The target was Cell division control protein 42.

Target sequence: MPKVKCVVLGDGFVGKTCMLMSYTVNQFPVTHGKPATLHCYQVPFTIGDDPWTLQLISIVGQHDFDRLRRLTYPETDVFLVCFSVVNPDSFQNVRKLWVPELRQHCPGTPFLLVGTQIDRRQEIGVLKRLARLRLKPVTRRQGVGMAREVRALGYVECSALTQRGLQDVFDRAILAALDGTGEVEGGKKCRVM

Starting binder sequence: LPPFDLLELVRLLMNDQFDAARRLAEDHPDAVPSFKLEPNPNGKGKTADIDLDGGGEYRIIVK

This is the structural model for those sequences.
């Protein structure tokens, strides 16, 4: 069965695990006991009448796990680089940390920029906390601008809580992976460190 | 005797090669003092809990 491999990157606490669980289980996650280091989900989908598998991999974002994270990079068809729209530091780290990491290890692999937690842009407590730091939530226009700056294939926003935009994130990831198979086939250099 | 390779263990788990992963851990009891592999609650995939000699605890969920 043909497979699309999608690896999800981004700072800790931007909701990567919640996004994956909301998409795959259709529930916003609650405590499951001991937190996991790595999640690997197999999700069936179809192209026309042909069955496919979407493999979704997420790893904790802390630097202590850099070697394990890089293990997931070989044979990756598309990356999702995630930030929280209510965490401007995670947004800046797209340019500062995550895109450089991908370019070093997987220079030919496509990626999408994903803004998470869009349901929280209007939370009064969030707005007050950010304003105290002279910050604002990241806007959609800023996300589009960052995606162009870092040469992502595009920018998508979602909420794992409300599921707004969530299906579109993974639909566009699949399309990016399938379009890139011709481009990547001749030059894929995604290596394990 | 090849040395224990955590990256190979994780690679086997991500590819649903659970019997091979268990065998790899069992072949290196000093490097892997604890390896627990349990079915997930819904019966889809498995969860591995791995303790390494010298520290390091890993939980790998494959669904």
């Amino acid at each position: 069965m043909p497979k699309v491999k999608c690896v999800v990157l981004g700072d800790g606490f931007v909701g990567k695990t919640c996004m994956l669980m909301s998409y795959t289980v259709n529930q916003f996650p609650v405590t499951h006991g001991k937190p996991a280091t790595l999640h690997c989900y197999q999700v069936p989908f179809t192209i026309g009448d042909d069955p496919w598998t979407l493999q979704l991999i997420s790893i904790v974002g802390q630097h202590d796990f850099d070697r394990l994270r890089r293990l997931t990079y070989p044979e990756t068809d598309v990356f999702l680089v995630c930030f929280s729209v209510v965490n401007p530091d995670s947004f800046q780290n797209v340019r500062k940390l995550w895109v450089p990491e991908l370019r070093q290890h997987c220079p030919g692999t496509p990626f999408l920029l994903v803004g998470t937690q869009i349901d929280r842009r209007q939370e009064i407590g969030v707005l007050k906390r950010l304003a105290r730091l002279r910050l604002k939530p990241v806007t959609r226009r800023q996300g589009v601008g960052m995606a162009r700056e870092v040469r992502a294939l595009g920018y998508v926003e979602c909420s794992a809580l409300t599921q707004r935009g969530l299906q579109d994130v993974f639909d566009r990831a699949i399309l990016a992976a399938l379009d890139g198979t011709g481009e990547v086939e001749g030059g894929k250099k995604c290596r394990v460190m | 005797l090849p040395p224990f390779d955590l990256l190979e263990l994780v690679r086997l788990l991500m590819n649903d090669q659970f019997d091979a992963a268990r065998r790899l851990a069992e072949d290196h009891p000093d490097a892997v003092p604890s390896f627990k592999l349990e079915p997930n609650p819904n019966g889809k995939g498995k969860t591995a809990d791995i303790d390494l000699d010298g520290g390091g605890e890993y939980r790998i969920i494959v669904k």

All structures and binding effects here were computed predictions, not measurements.

## Round 1: Y58H

We begin on the binder's third strand, where Y58H replaced a tyrosine resting against the target's F65 and L68. Predicted affinity decreased. The variant could not be placed reliably on the target; perhaps histidine's smaller, more polar ring suited that hydrophobic pair less well.

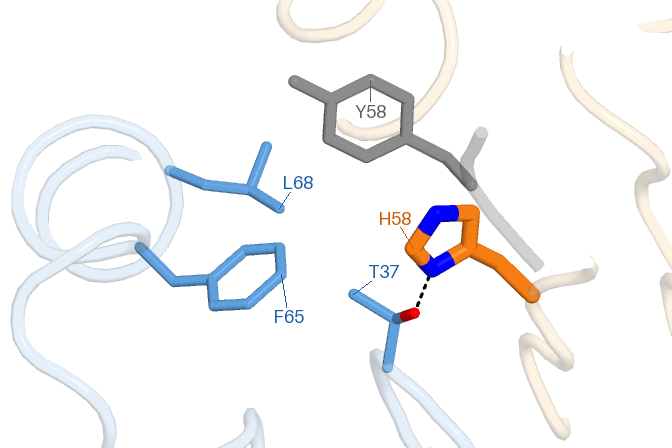
Y58H, with the old side chain in gray, the new one in orange, and target residues T37, F65 and L68 in blue. Dashes in these pictures mark polar contacts in a single prediction; a bond that most other predictions lack is treated as absent in the text.

## Round 2: K63R

At that strand's end, K63R exchanged a lysine that touched target Y41 and paired its backbone with target C40 and Q42. The modelled interaction was about as strong, and the starting design remained the incumbent. Arginine, also long and positive, made the same contacts.

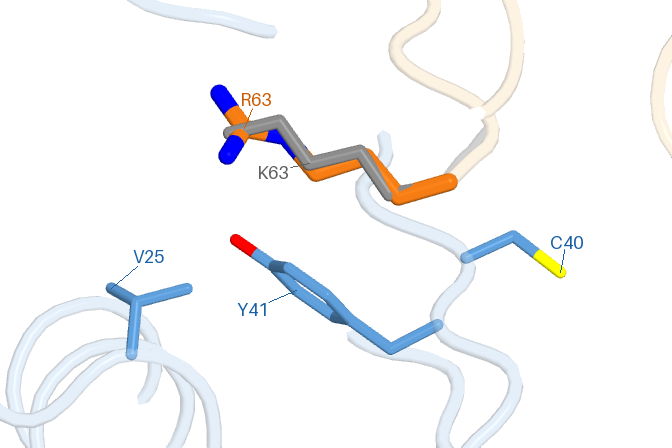
K63R beside target V25, C40 and Y41.

## Round 3: M14N

In the binder's first helix, M14N replaced a methionine that lay against target L38 and L71, its backbone hydrogen-bonded to target Q55. The modelled interaction became much weaker. No dependable pose emerged, but short, polar asparagine was probably a poor partner for those leucines.

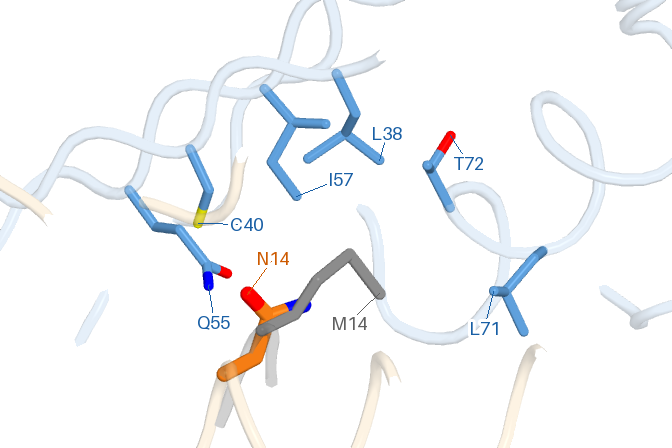
M14N laid onto the earlier pose, among target L38, C40, Q55, I57, L71 and T72.

## Round 4: R59W

Back on the third strand, R59W replaced an arginine that touched target K34 and A36, hydrogen-bonded to K34's backbone, and paired with target T37 and L38. Predicted affinity fell sharply. The binder's placement was uncertain; a rigid indole presumably could not reproduce arginine's flexible reach and hydrogen bonding.

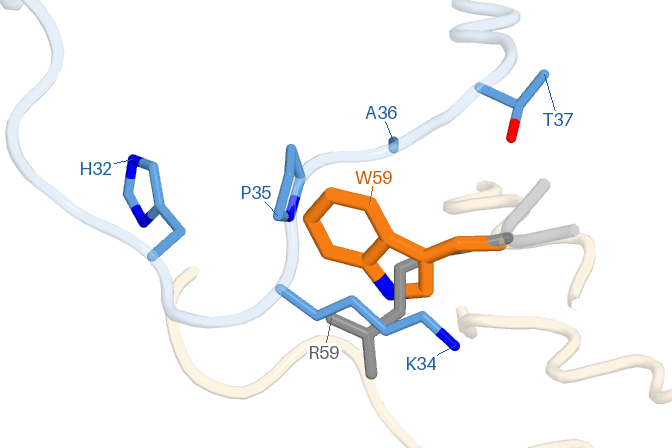
R59W laid onto the earlier pose, near target H32, K34, P35, A36 and T37.

## Round 5: G54D

G54D put aspartate in place of a binder loop glycine with no consistent target contact. Predicted affinity increased, and this variant became the incumbent. The aspartate had no regular partner either, so the contacts did not explain the gain.

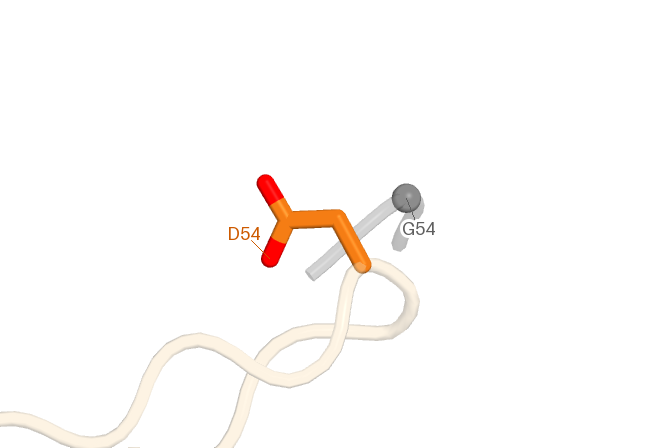
G54D, with no target residue near enough to draw.

## Round 6: L7G

L7G removed a side chain in the binder's first helix that, in the incumbent, only grazed target R67, L68 and L71. The modelled interaction grew stronger, and the change was kept.

Glycine merely brushed target L71, but contacts shifted elsewhere. Binder L6 met target L71, binder M14 reached target I57, and binder D54 formed a salt bridge with target R67, while binder V10 left target L68 and L71. Removing bulk may have let the helix settle differently.

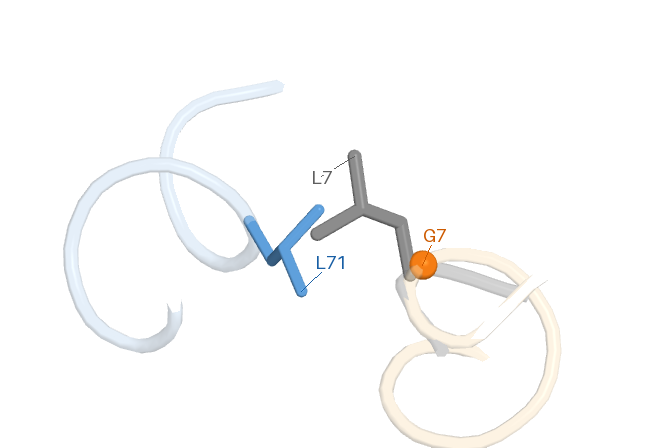
L7G near target L71, with the old binder laid onto the new pose.

## Round 7: V62W

Next, V62W enlarged a third-strand valine that sat against target C40. The result was a decrease in predicted affinity. Tryptophan still touched C40, and binder V10 regained target L71, but binder M14 and K63 lost their backbone hydrogen bonds to target Q42. M14 also left C40 and bonded to target K3. The large ring may have nudged the strand's end out of place.

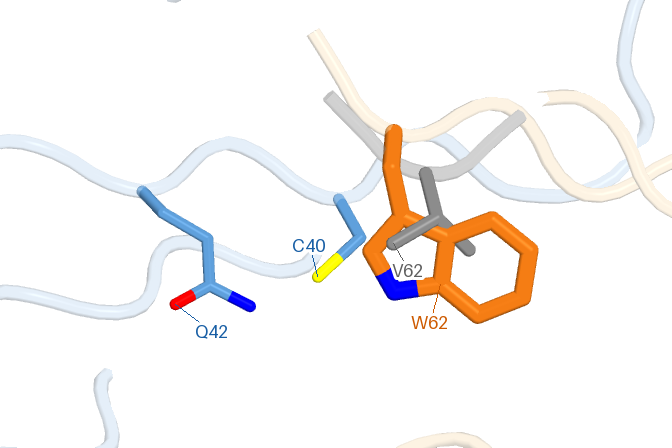
V62W beside target C40 and Q42.

## Round 8: K63E

K63E reversed the charge of the binder's terminal lysine, which lay against target Y41 and paired with target C40 and Q42. Predicted affinity stayed about level, so lysine remained. Glutamate preserved those contacts, suggesting that charge mattered little here.

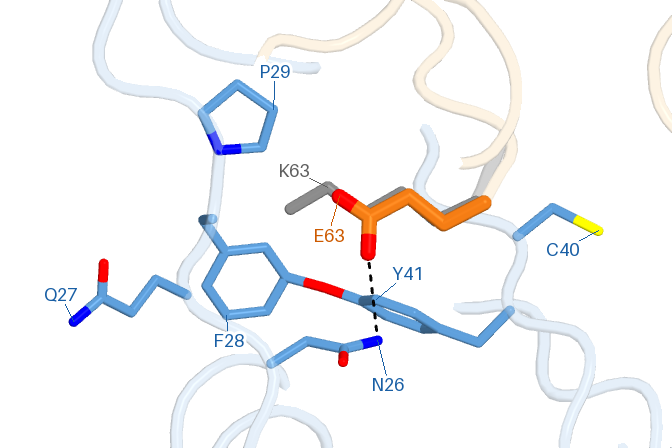
K63E with target N26, Q27, F28, P29, C40 and Y41.

## Round 9: G56E

Early in the third strand, G56E replaced a glycine lacking any lasting target contact. The modelled interaction strengthened, giving a new incumbent. Glutamate found no steady partner, though binder L6 now leaned on target R67. Replacing flexible glycine might have steadied the strand, but the contacts left the cause open.

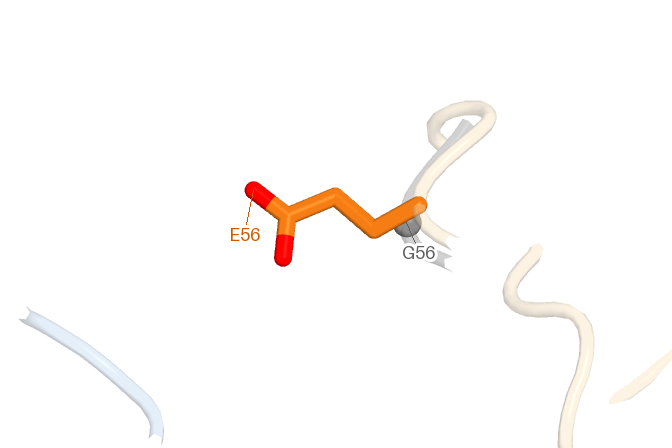
G56E, with no target residue within drawing distance.

## Round 10: G7I

G7I put a branched side chain into the first helix, where glycine had just skimmed target L71. Predicted affinity dropped steeply, so glycine stayed. Isoleucine packed against L71 and binder D49 gained a salt bridge to target K34, while binder L6 lost target R67. Both leucine and isoleucine had now fared worse than glycine, suggesting that bulk here hindered the helix's fit.

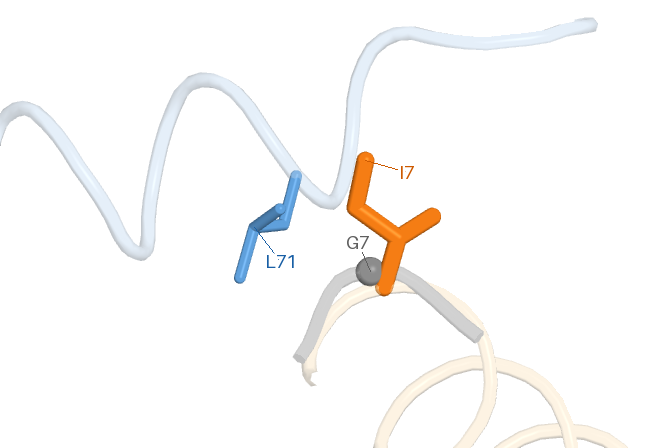
G7I next to target L71.

## Round 11: Y58Q

With Y58Q, the binder gave up the aromatic ring lying on target F65 and L68. The modelled interaction weakened. Glutamine still reached both residues, but among other shifts, binder M14 lost target Q42 and T72, and binder N15 lost its hydrogen bond to target K3. Taken with histidine's result, this suggested that the patch preferred tyrosine's broad ring to smaller polar groups.

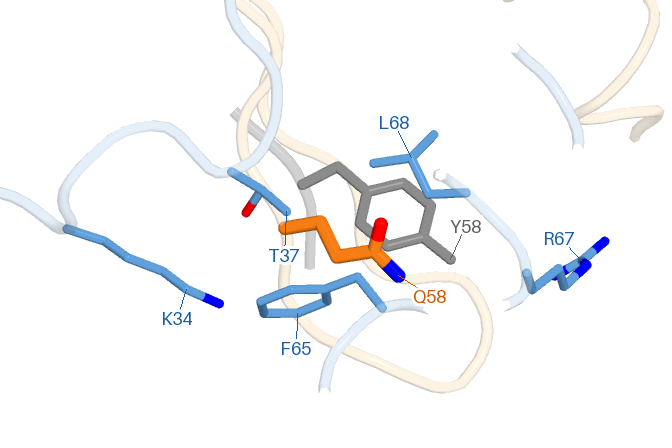
Y58Q among target K34, T37, F65, R67 and L68.

## Round 12: K46Y and K63Q

This round combined K46Y, at a second-strand lysine with no persistent target contact, and K63Q, at the lysine engaging target C40, Y41 and Q42. Predicted affinity was essentially unchanged, and neither change was kept. Tyrosine gained no stable contact, while glutamine retained lysine's, probably because backbone pairing asked little of the side chain.

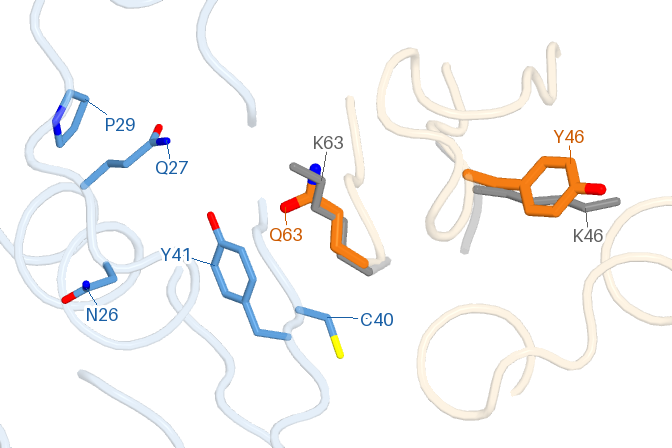
K63Q and K46Y, with target N26, Q27, P29, C40 and Y41.

## Round 13: I61V

I61V shortened a third-strand isoleucine that touched target P29 and A36 and paired with target L38 and C40. The modelled interaction held about steady, and the incumbent stood. Valine lost the side-chain packing but kept the backbone hydrogen bonds, which appeared to matter more.

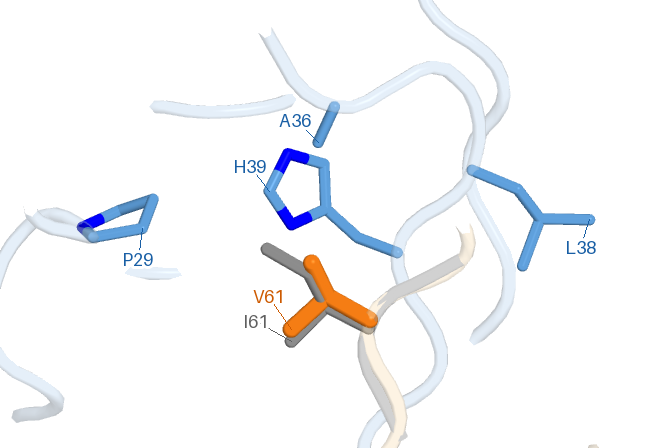
I61V near target P29, A36, L38 and H39.

## Round 14: I60Y

One position back, I60Y replaced an isoleucine nestled against target L38. A large decrease in predicted affinity followed. With no trustworthy pose, we could only infer that tyrosine was too large, or its hydroxyl too polar, for this hydrophobic spot.

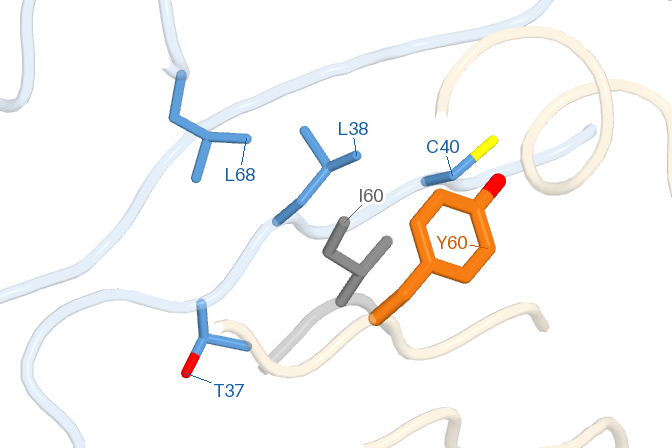
I60Y with target T37, L38, C40 and L68.

## Round 15: D16M and K63F

D16M replaced a binder loop aspartate that scarcely reached target Q42, while K63F replaced the lysine that touched target Y41 and paired with target C40 and Q42. Predicted affinity rose, and both changes were carried forward.

Methionine packed against target Q42. Phenylalanine lay against target H39 and Y41, keeping the backbone pairing with C40 but not Q42, and binder N15 gained a hydrogen bond to target Q55. Added nonpolar packing plausibly helped, though neither change was tested alone.

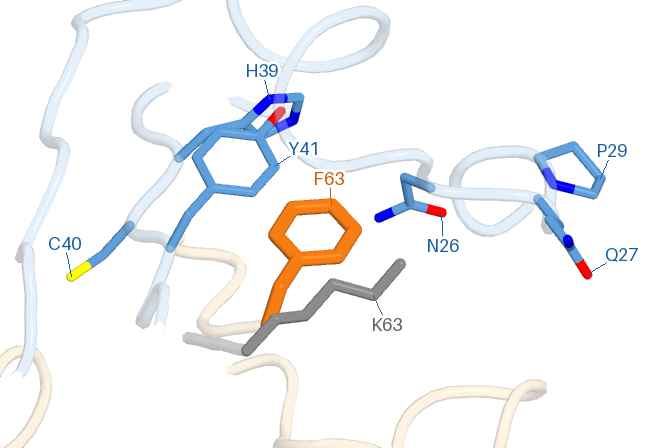
K63F among target N26, Q27, P29, H39, C40 and Y41.

## What the predictions favored

The best design overall carried L7G, D16M, G54D, G56E and K63F. Its interface was confidently modelled, and its predicted affinity was far above that of the start.

Final binder sequence: LPPFDLGELVRLLMNMQFDAARRLAEDHPDAVPSFKLEPNPNGKGKTADIDLDDGEEYRIIVF

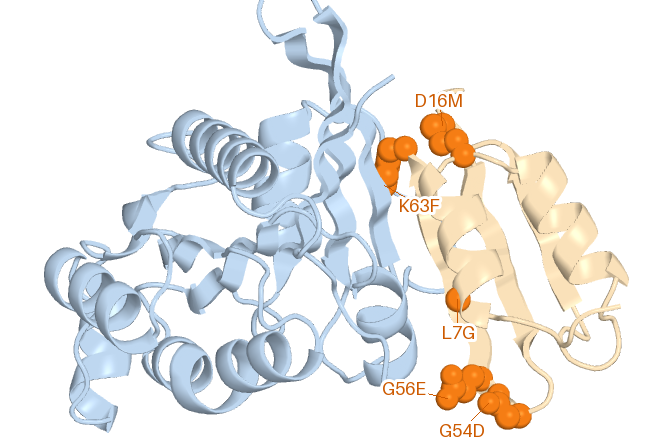
The whole final complex, with the target in pale blue, the binder in pale orange, and side chains differing from the start as orange spheres.

So what did this target ask of a binder? The predictions favored a strand pairing its backbone with target T37, L38 and C40 through binder positions 59, 61 and 63. Along it, they preferred aromatic Y58 against target F65 and L68, long, hydrogen-bonding R59 beside target K34, and aliphatic I60 against target L38. Binder position 61 tolerated valine, and position 63 accepted either charge.

On the binder's first helix, they favored flexible, hydrophobic M14 and tiny G7. Acidic side chains were preferred over glycine at binder positions 54 and 56, with D54 eventually bridging to target R67, and binder M16 and F63 were favored as a pair. They argued against smaller polar replacements at binder positions 14 and 58, bulky aromatics at 59, 60 and 62, and large aliphatic side chains at 7.